# Reading a nanobody's interface with Glutaredoxin-1, one change at a time

The target is Glutaredoxin-1 from Protostomia.

Target sequence: MNSKAFVDGLIKSNKVVVFSKSYCPYCHKAKAALETQNLKPGAMEWLEIENRPDCNEIQDYLQSITGGRSVPRVFINQKFFGGGDDTAAAAKNGKLAQLLKEAGAV

Starting nanobody, numbered sequentially along the chain: QVQLVESGGGLVQPGRSLRLSCAASGYDISLHYSAWYRQAPGKQRELVASIIKNGVAVYADSVKGRFTISRDNGKNTVYLQMNSLKPEDTAVYYCNVRDNKYWGQGTQVTVSS

Co-folded model of the target and the binder:
């Protein structure tokens, strides 16, 4: 598997990318926050990684570029933004809306 | 409403080829990554291949070099070309898009002498 190229490709080609596991409550929190933001069609790519054969390789690469293996890993405008709590807080205080506008995602 | 319809499965002899199609309606495949999964009897559903909108594709080690995922955005269709088929490729193949949200009903592939 070429997981580095896959992860880099997702980040480069999408305004918002979230790496997630379907059972993770923090991932659900991030998703709820992002879904309040009226994103343009195709602005967000949401990847559930738990059943991928390259799950560990993806998490290892995410650790190398973000400092953490945990999910969710939320990227906005090609830059690591944060996890689930970061995303929910940013939705409440208006920073998420600002970052998404700057990315052209809304 | 979103529908994904897989086709192209069947019974084939080892070493033969099949091309699976996943026709989407109510959903624009160019907006998101697409994937093929398979599930053999008694086994967990496993990822076979993924392709993102810029064309980068990744494959399970068991199919790398034999299978190719591709898309035709004009036909709103995702393909899986399966060459050099083996009995262990026998499974129901499912098309999946957008975060496990949309699944097709599956198409049976059986590789048997």
């Amino acid at each position: 598997m070429n997981s580095k190229a896959f992860v880099d490709g997702l980040i480069k080609s999408n305004k918002v990318v979230v790496f997630s596991k379907s059972y993770c409550p923090y991932c659900h929190k991030a998703k709820a926050a992002l879904e309040t933001q009226n994103l343009k069609p195709g602005a967000m790519e949401w990847l559930e990684i738990e059943n991928r054969p390259d799950c560990n390789e993806i998490q290892d690469y995410l650790q190398s570029i973000t400092g953490g293996r945990s999910v969710p890993r939320v990227f906005i405008n090609q830059k690591f933004f944060g996890g689930g709590d970061d995303t929910a807080a940013a939705a409440k205080n208006g920073k998420l809306a600002q970052l998404l506008k700057e990315a052209g995602a809304v | 409403q979103v529908q994904l319809v897989e086709s192209g499965g069947g019974l084939v002899q080892p070493g033969r080829s099949l091309r699976l199609s996943c026709a989407a309606s109510g959903y624009d495949i160019s907006l998101h990554y697409s994937a093929w999964y398979r599930q053999a009897p008694g086994k967990q559903r496993e990822l076979v291949a993924s392709i993102i909108k810029n064309g980068v594709a990744v494959y399970a080690d068991s199919v790398k070099g034999r299978f190719t995922i591709s898309r035709d955005n004009g036909k709103n269709t995702v393909y899986l070309q399966m060459n050099s088929l083996k009995p262990e490729d026998t499974a129901v193949y499912y098309c999946n898009v957008r975060d496990n949200k949309y699944w097709g009903q599956g198409t049976q592939v059986t590789v048997s002498s």

Everything below, structures and outcomes alike, comes from a structure prediction model; no assay has measured any of it.

## The CDR2 edge near M1

The first round makes one change, Y59->F, at the end of CDR2. In the starting design, Y59 only grazes the target's M1. Introduce Y59->F and what you get is no predicted shift in binding, so the starting design stays the best design so far. F59 grazes M1 just as lightly. The two side chains differ only by a hydroxyl, which probably has no important partner here.

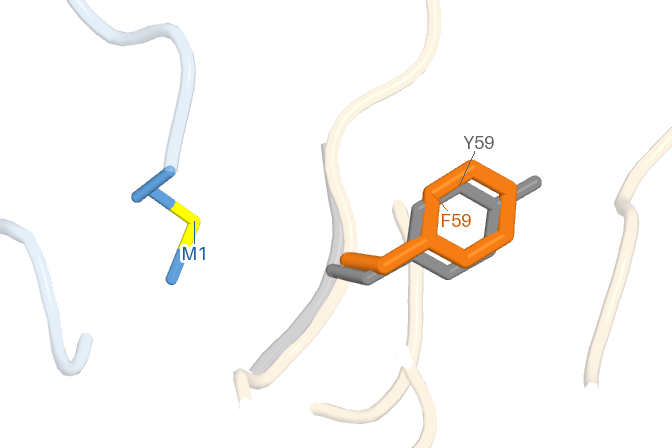
Close-up of Y59->F, with the old side chain in gray, the new one in orange and the target's M1 in blue. Each close-up shows one of several predicted models, with close polar atoms joined by dashes; the text counts only contacts that most of the models share.

## CDR2 and CDR3 together

The next round combines I52->V + V56->I + D99->S. I52 is a CDR2 residue lying against the target's F6, G9 and L10, and V56, also in CDR2, rests on A5. D99, in CDR3, sits against W46 and E48, with its negative charge close to E48's. When the three are modeled together, the complex with the target is predicted to be destabilized, and none is kept. The model gives no reliable placement for the new side chains, so the contacts can't say which change does the harm. Trimming I52 may cost some greasy contact with the helix, but that is only an inference.

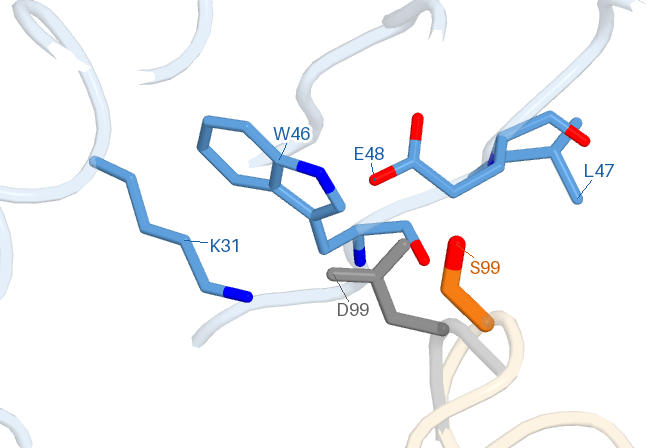
Close-up of D99->S, laid onto the earlier design's pose, with the target's K31, W46, L47 and E48.

Another trio follows from the same starting design: S50->V + V58->Q + D99->N. Here S50 hydrogen-bonds to the target's R52, V58 lies on F6, and D99 again faces W46 and E48. From what the model says, this combination likely enhances binding, and all three changes carry forward. V50 now rests on F6. Q58 touches M1 and F6 and hydrogen-bonds to R52 and D54. N99 hydrogen-bonds to the backbone of W46 and E48 while also touching L47, and the binder's D61 gains a hydrogen bond to the backbone of M1. Losing a negative charge beside E48 and gaining polar partners for R52 and D54 both make sense, but this round can't divide the credit.

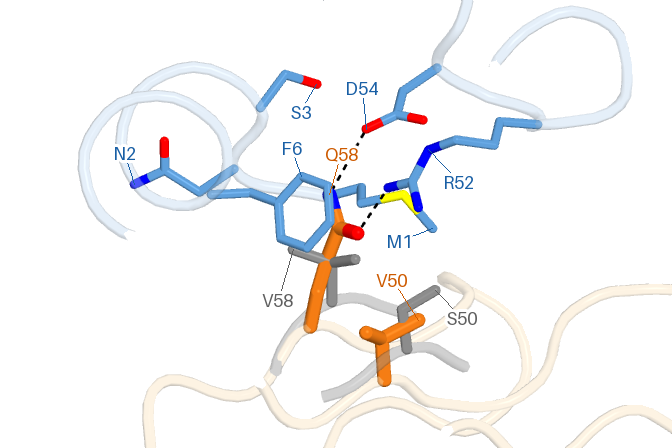
Close-up of S50->V and V58->Q, with the target's M1, N2, S3, F6, R52 and D54.

## CDR3 and CDR1 along the target's strand

N99->T tests the CDR3 position alone, where N99 has just picked up its hydrogen bonds to the backbone of W46 and E48. Introduced into this binder, N99->T is predicted to be a neutral change for binding, and N99 stays. T99 still touches L47 and E48 but loses both hydrogen bonds and the contact with W46, while the binder's K53 no longer rests on S13. Those losses would suggest a cost, so the contacts don't explain the result. Perhaps an uncharged side chain is enough here.

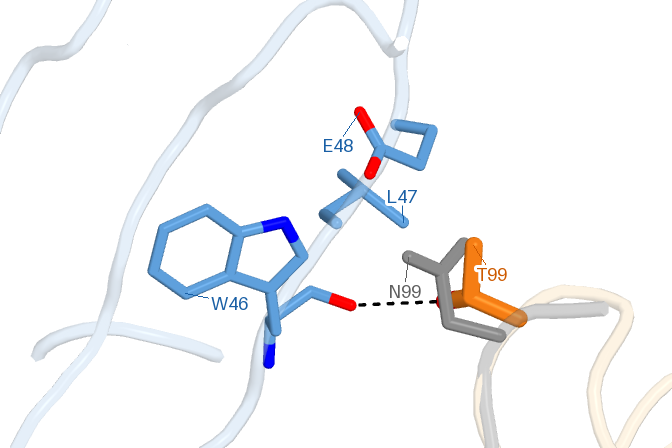
Close-up of N99->T, with the target's W46, L47 and E48.

Next come L31->M + H32->V + N99->H, spanning CDR1 and CDR3. L31 covers the target's P41 and G42. H32 hydrogen-bonds to E45 and to the backbone of M44, and N99 makes the contacts just described. L31->M + H32->V + N99->H — predicted call: much worse. The best design so far is unchanged. There is no trustworthy pose to read. Valine's side chain can't form hydrogen bonds, so losing H32's partners is a plausible part of the problem, though the other two changes can't be ruled out.

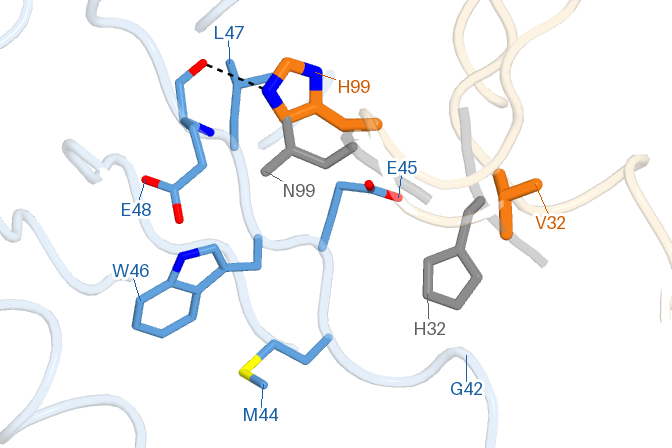
Close-up of H32->V and N99->H, with the target's G42, M44, E45, W46, L47 and E48.

L31->W then tests one CDR1 position by itself, starting from a leucine that covers P41 and G42. Introduce L31->W and what you get is no predicted shift in binding, so L31 remains. W31 covers the same two residues. A large aromatic side chain seems to suit this proline-glycine patch about as well as leucine does.

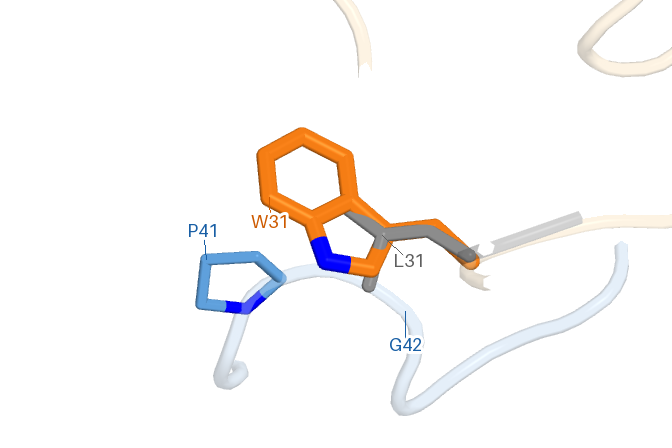
Close-up of L31->W, with the target's P41 and G42.

## The CDR2 face over F6

The following round brings V50->S + Q58->V + N99->S. The first two restore starting residues, while the third puts serine in CDR3. Beforehand, V50 rests on F6, Q58 bridges M1, F6, R52 and D54, and N99 reaches the backbone of W46 and E48. When the three are modeled together, the complex is predicted to be destabilized, and none is adopted. S50 still meets F6, but V58 keeps only F6, and S99 holds L47 and a hydrogen bond to the backbone of E48. The loss of polar contact with R52 and D54 stands out, although three changes are mixed here.

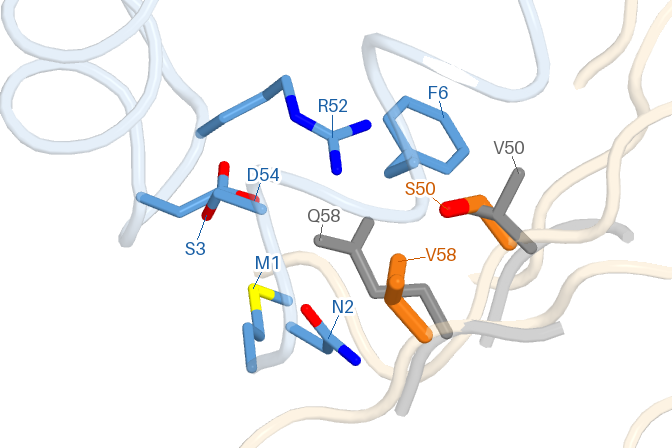
Close-up of V50->S and Q58->V, with the target's M1, N2, S3, F6, R52 and D54.

Q58->V on its own removes that ambiguity. The glutamine touches M1 and F6 and hydrogen-bonds to R52 and D54. From what the model says, Q58->V likely diminishes binding, and Q58 stays. V58 touches M1, N2 and F6, so it still has greasy neighbors, but its side chain can't hydrogen-bond to R52 or D54. That is the likely reason, and it suggests Q58 contributes to the earlier gain.

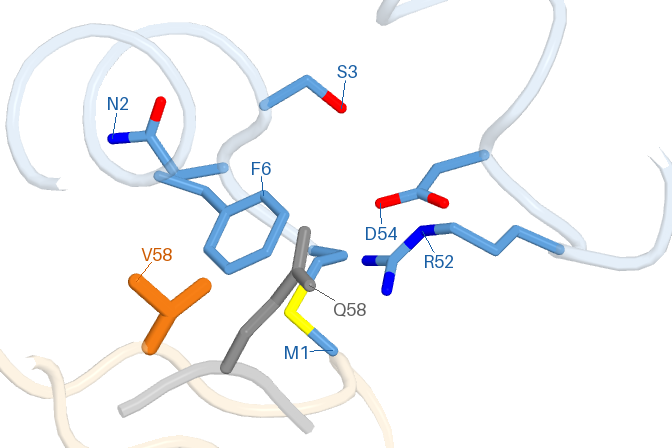
Close-up of Q58->V, with the target's M1, N2, S3, F6, R52 and D54.

## CDR1 at E45 and the CDR2 loop

Y33->A turns to the middle of CDR1. Y33 rests on the target's E45 and L47, and its backbone hydrogen-bonds to E45. Introduced into this binder, Y33->A is predicted to be an improvement for binding, and A33 carries forward. The backbone hydrogen bond survives, since it never needed the side chain. H32 now touches G42, while N99 loses its hydrogen bond to the backbone of E48. The contact list gets no richer, so it doesn't explain the gain; relief from a bulky side chain is one possibility.

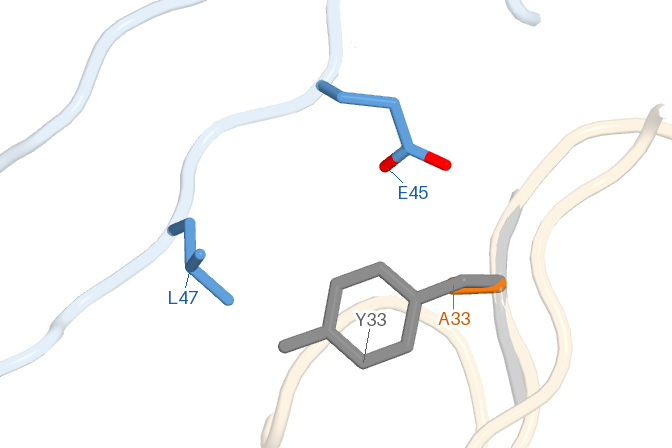
Close-up of Y33->A, with the target's E45 and L47.

The next round combines K53->D + V56->I + N100->S. K53, in CDR2, rests on S13 and hydrogen-bonds to N14 and to the backbone of G42. V56 and N100 only brush A5 and E48. K53->D + V56->I + N100->S — predicted call: much worse. All three are dropped. No dependable pose comes back. K53->D is the most drastic swap, replacing a long positive side chain with a short negative one, so it is a reasonable suspect, but nothing here isolates it.

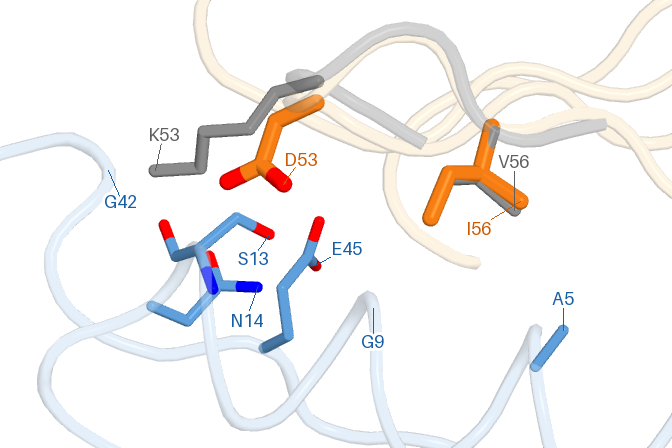
Close-up of K53->D and V56->I, laid onto the earlier design's pose, with the target's A5, G9, S13, N14, G42 and E45.

N54->G changes the neighboring CDR2 residue, an asparagine resting on S13. Introduce N54->G and what you get is a predicted improvement in binding, so G54 joins the best design so far. G54 barely meets S13, and H32 loses its hydrogen bond to the backbone of M44. Again the contacts don't account for the gain. A smaller residue may simply let the loop settle more easily.

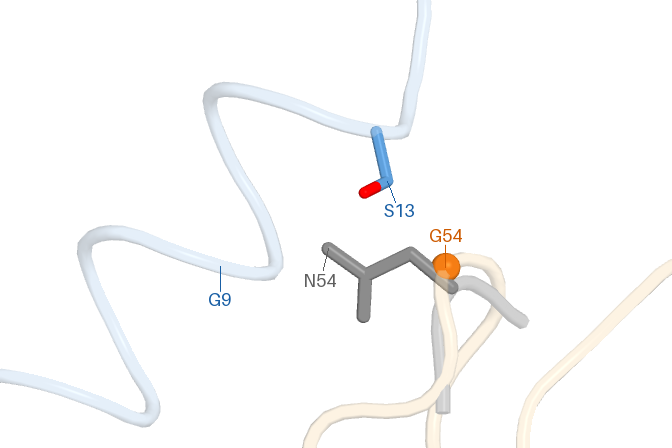
Close-up of N54->G, with the target's G9 and S13.

Q58->I revisits the glutamine that hydrogen-bonds to R52 and D54 and touches M1 and F6. When Q58->I is modeled, the complex is predicted to be strongly destabilized, and Q58 stays. I58 touches M1, A5 and F6, and the binder's L47 gains contact with M1, yet the hydrogen bonds are gone. As with valine, extra greasy contact probably can't replace polar partners for R52 and D54.

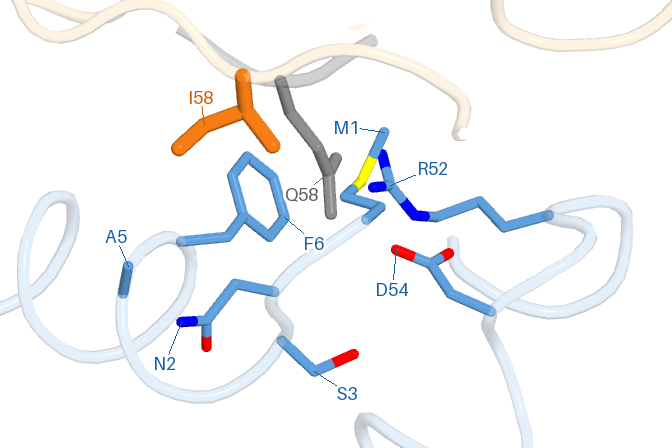
Close-up of Q58->I, with the target's M1, N2, S3, A5, F6, R52 and D54.

G54->F returns to the small residue that barely meets S13. From what the model says, G54->F likely diminishes binding by a large margin, and glycine is retained. The new side chain has no reliable placement. Phenylalanine is far bulkier than glycine, so crowding is the natural inference.

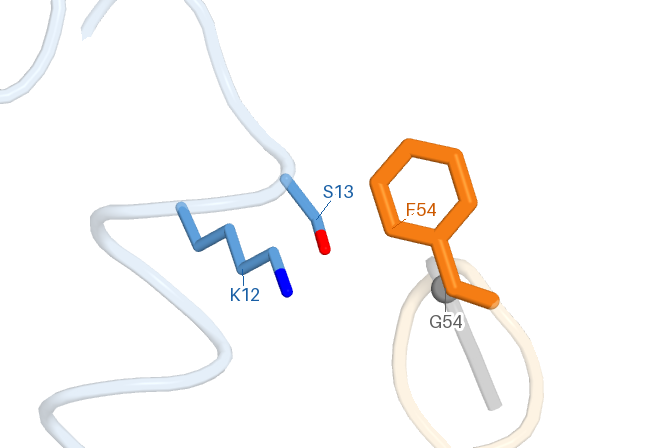
Close-up of G54->F, laid onto the earlier design's pose, with the target's K12 and S13.

## CDR1 again, and CDR2 against the helix

L31->I replaces the leucine covering P41 and G42. Introduced into this binder, L31->I is predicted to be a setback for binding, so L31 stays. I31 covers the same two residues, and the contacts don't explain the difference. Leucine and isoleucine match in size and greasiness, so side-chain shape may be what matters.

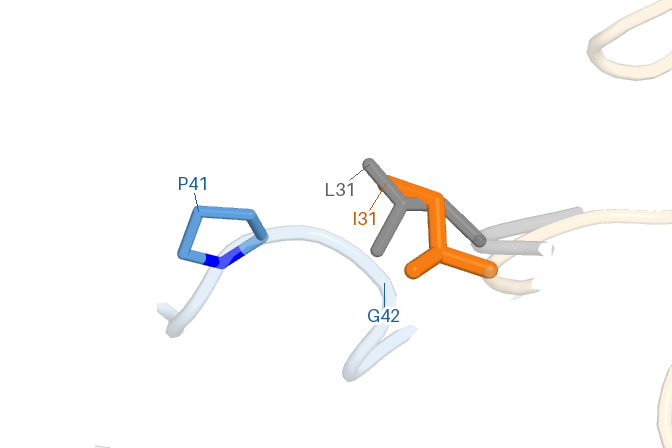
Close-up of L31->I, with the target's P41 and G42.

A33->H puts a ring back at position 33, where alanine offers only its backbone hydrogen bond to E45. A33->H — predicted call: much worse. A33 is kept. H33 retains the backbone bond and adds a side-chain hydrogen bond and packing, both with E45. H32 regains the backbone of M44, while N99 trades a hydrogen bond with E45 for one to the backbone of W46. More contacts, then, but a poorer prediction. Bulk at this position is again the likely problem.

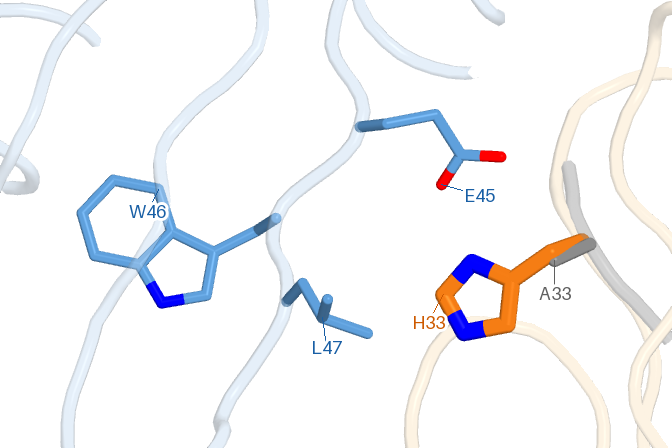
Close-up of A33->H, with the target's E45, W46 and L47.

I52->F enlarges the CDR2 residue resting on F6, G9 and L10. Introduce I52->F and what you get is a large predicted decline in binding, so I52 stays. F52 covers the same three residues plus S13, and the binder's L47 now meets M1 and F6. But Q58 loses F6, R52 and D54, gaining only a hydrogen bond to the backbone of A5. The larger ring probably disturbs its neighbors, costing Q58 its polar partners.

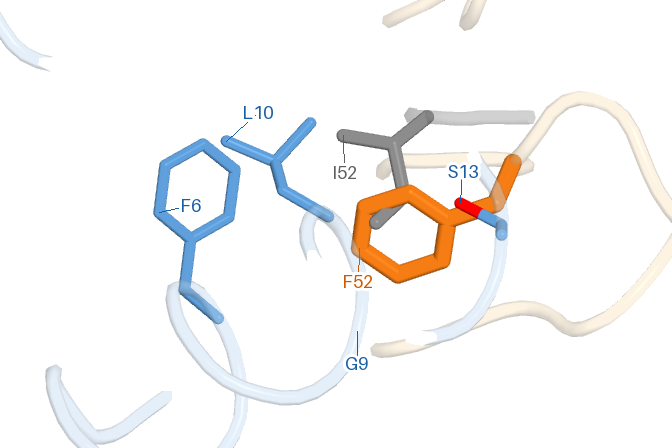
Close-up of I52->F, with the target's F6, G9, L10 and S13.

The overall best is therefore the design carrying Y33->A, S50->V, N54->G, V58->Q and D99->N, predicted to bind far better than the starting nanobody.

Final design: QVQLVESGGGLVQPGRSLRLSCAASGYDISLHASAWYRQAPGKQRELVAVIIKGGVAQYADSVKGRFTISRDNGKNTVYLQMNSLKPEDTAVYYCNVRNNKYWGQGTQVTVSS

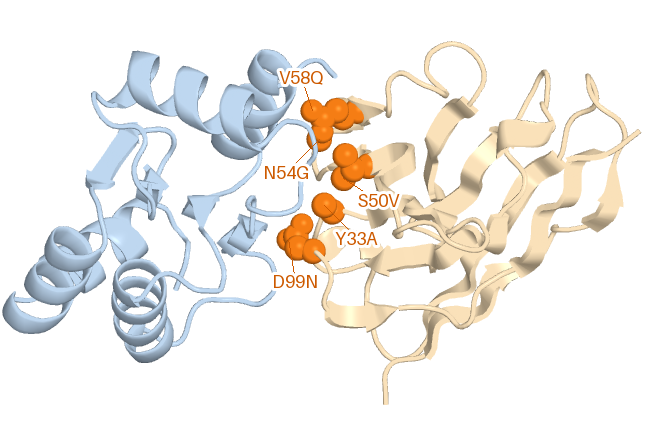
The whole final complex, with the target in pale blue, the binder in pale orange and the side chains that differ from the start as orange spheres.

## What this target wants from a binder

The clearest lesson sits at position 58. Beside the target's R52 and D54, the predictions favor a polar side chain that can hydrogen-bond, as glutamine does; valine and isoleucine both fare worse despite good contact with M1 and F6.

Against the helix surface of F6, G9 and L10, they favor a greasy side chain of isoleucine's size at position 52. Phenylalanine is predicted to be too much, while valine appears only in a mixed round. V50 also rests on F6, but its own contribution is never isolated.

Near E45, small is better at position 33, where the backbone makes the useful hydrogen bond: alanine is favored over both tyrosine and histidine. Glycine is likewise favored over asparagine and phenylalanine at position 54. At position 31, leucine or tryptophan suits P41 and G42, whereas isoleucine does not.

Other positions call for more caution. H32 and K53 make polar contacts worth keeping, yet they change only in combinations. At position 99, near E48, an uncharged asparagine or threonine looks suitable, but the benefit of removing the aspartate is never tested alone.

Above all, the predictions warn against judging a change by its contact count: A33->H and I52->F both add contacts and are still predicted to bind much worse.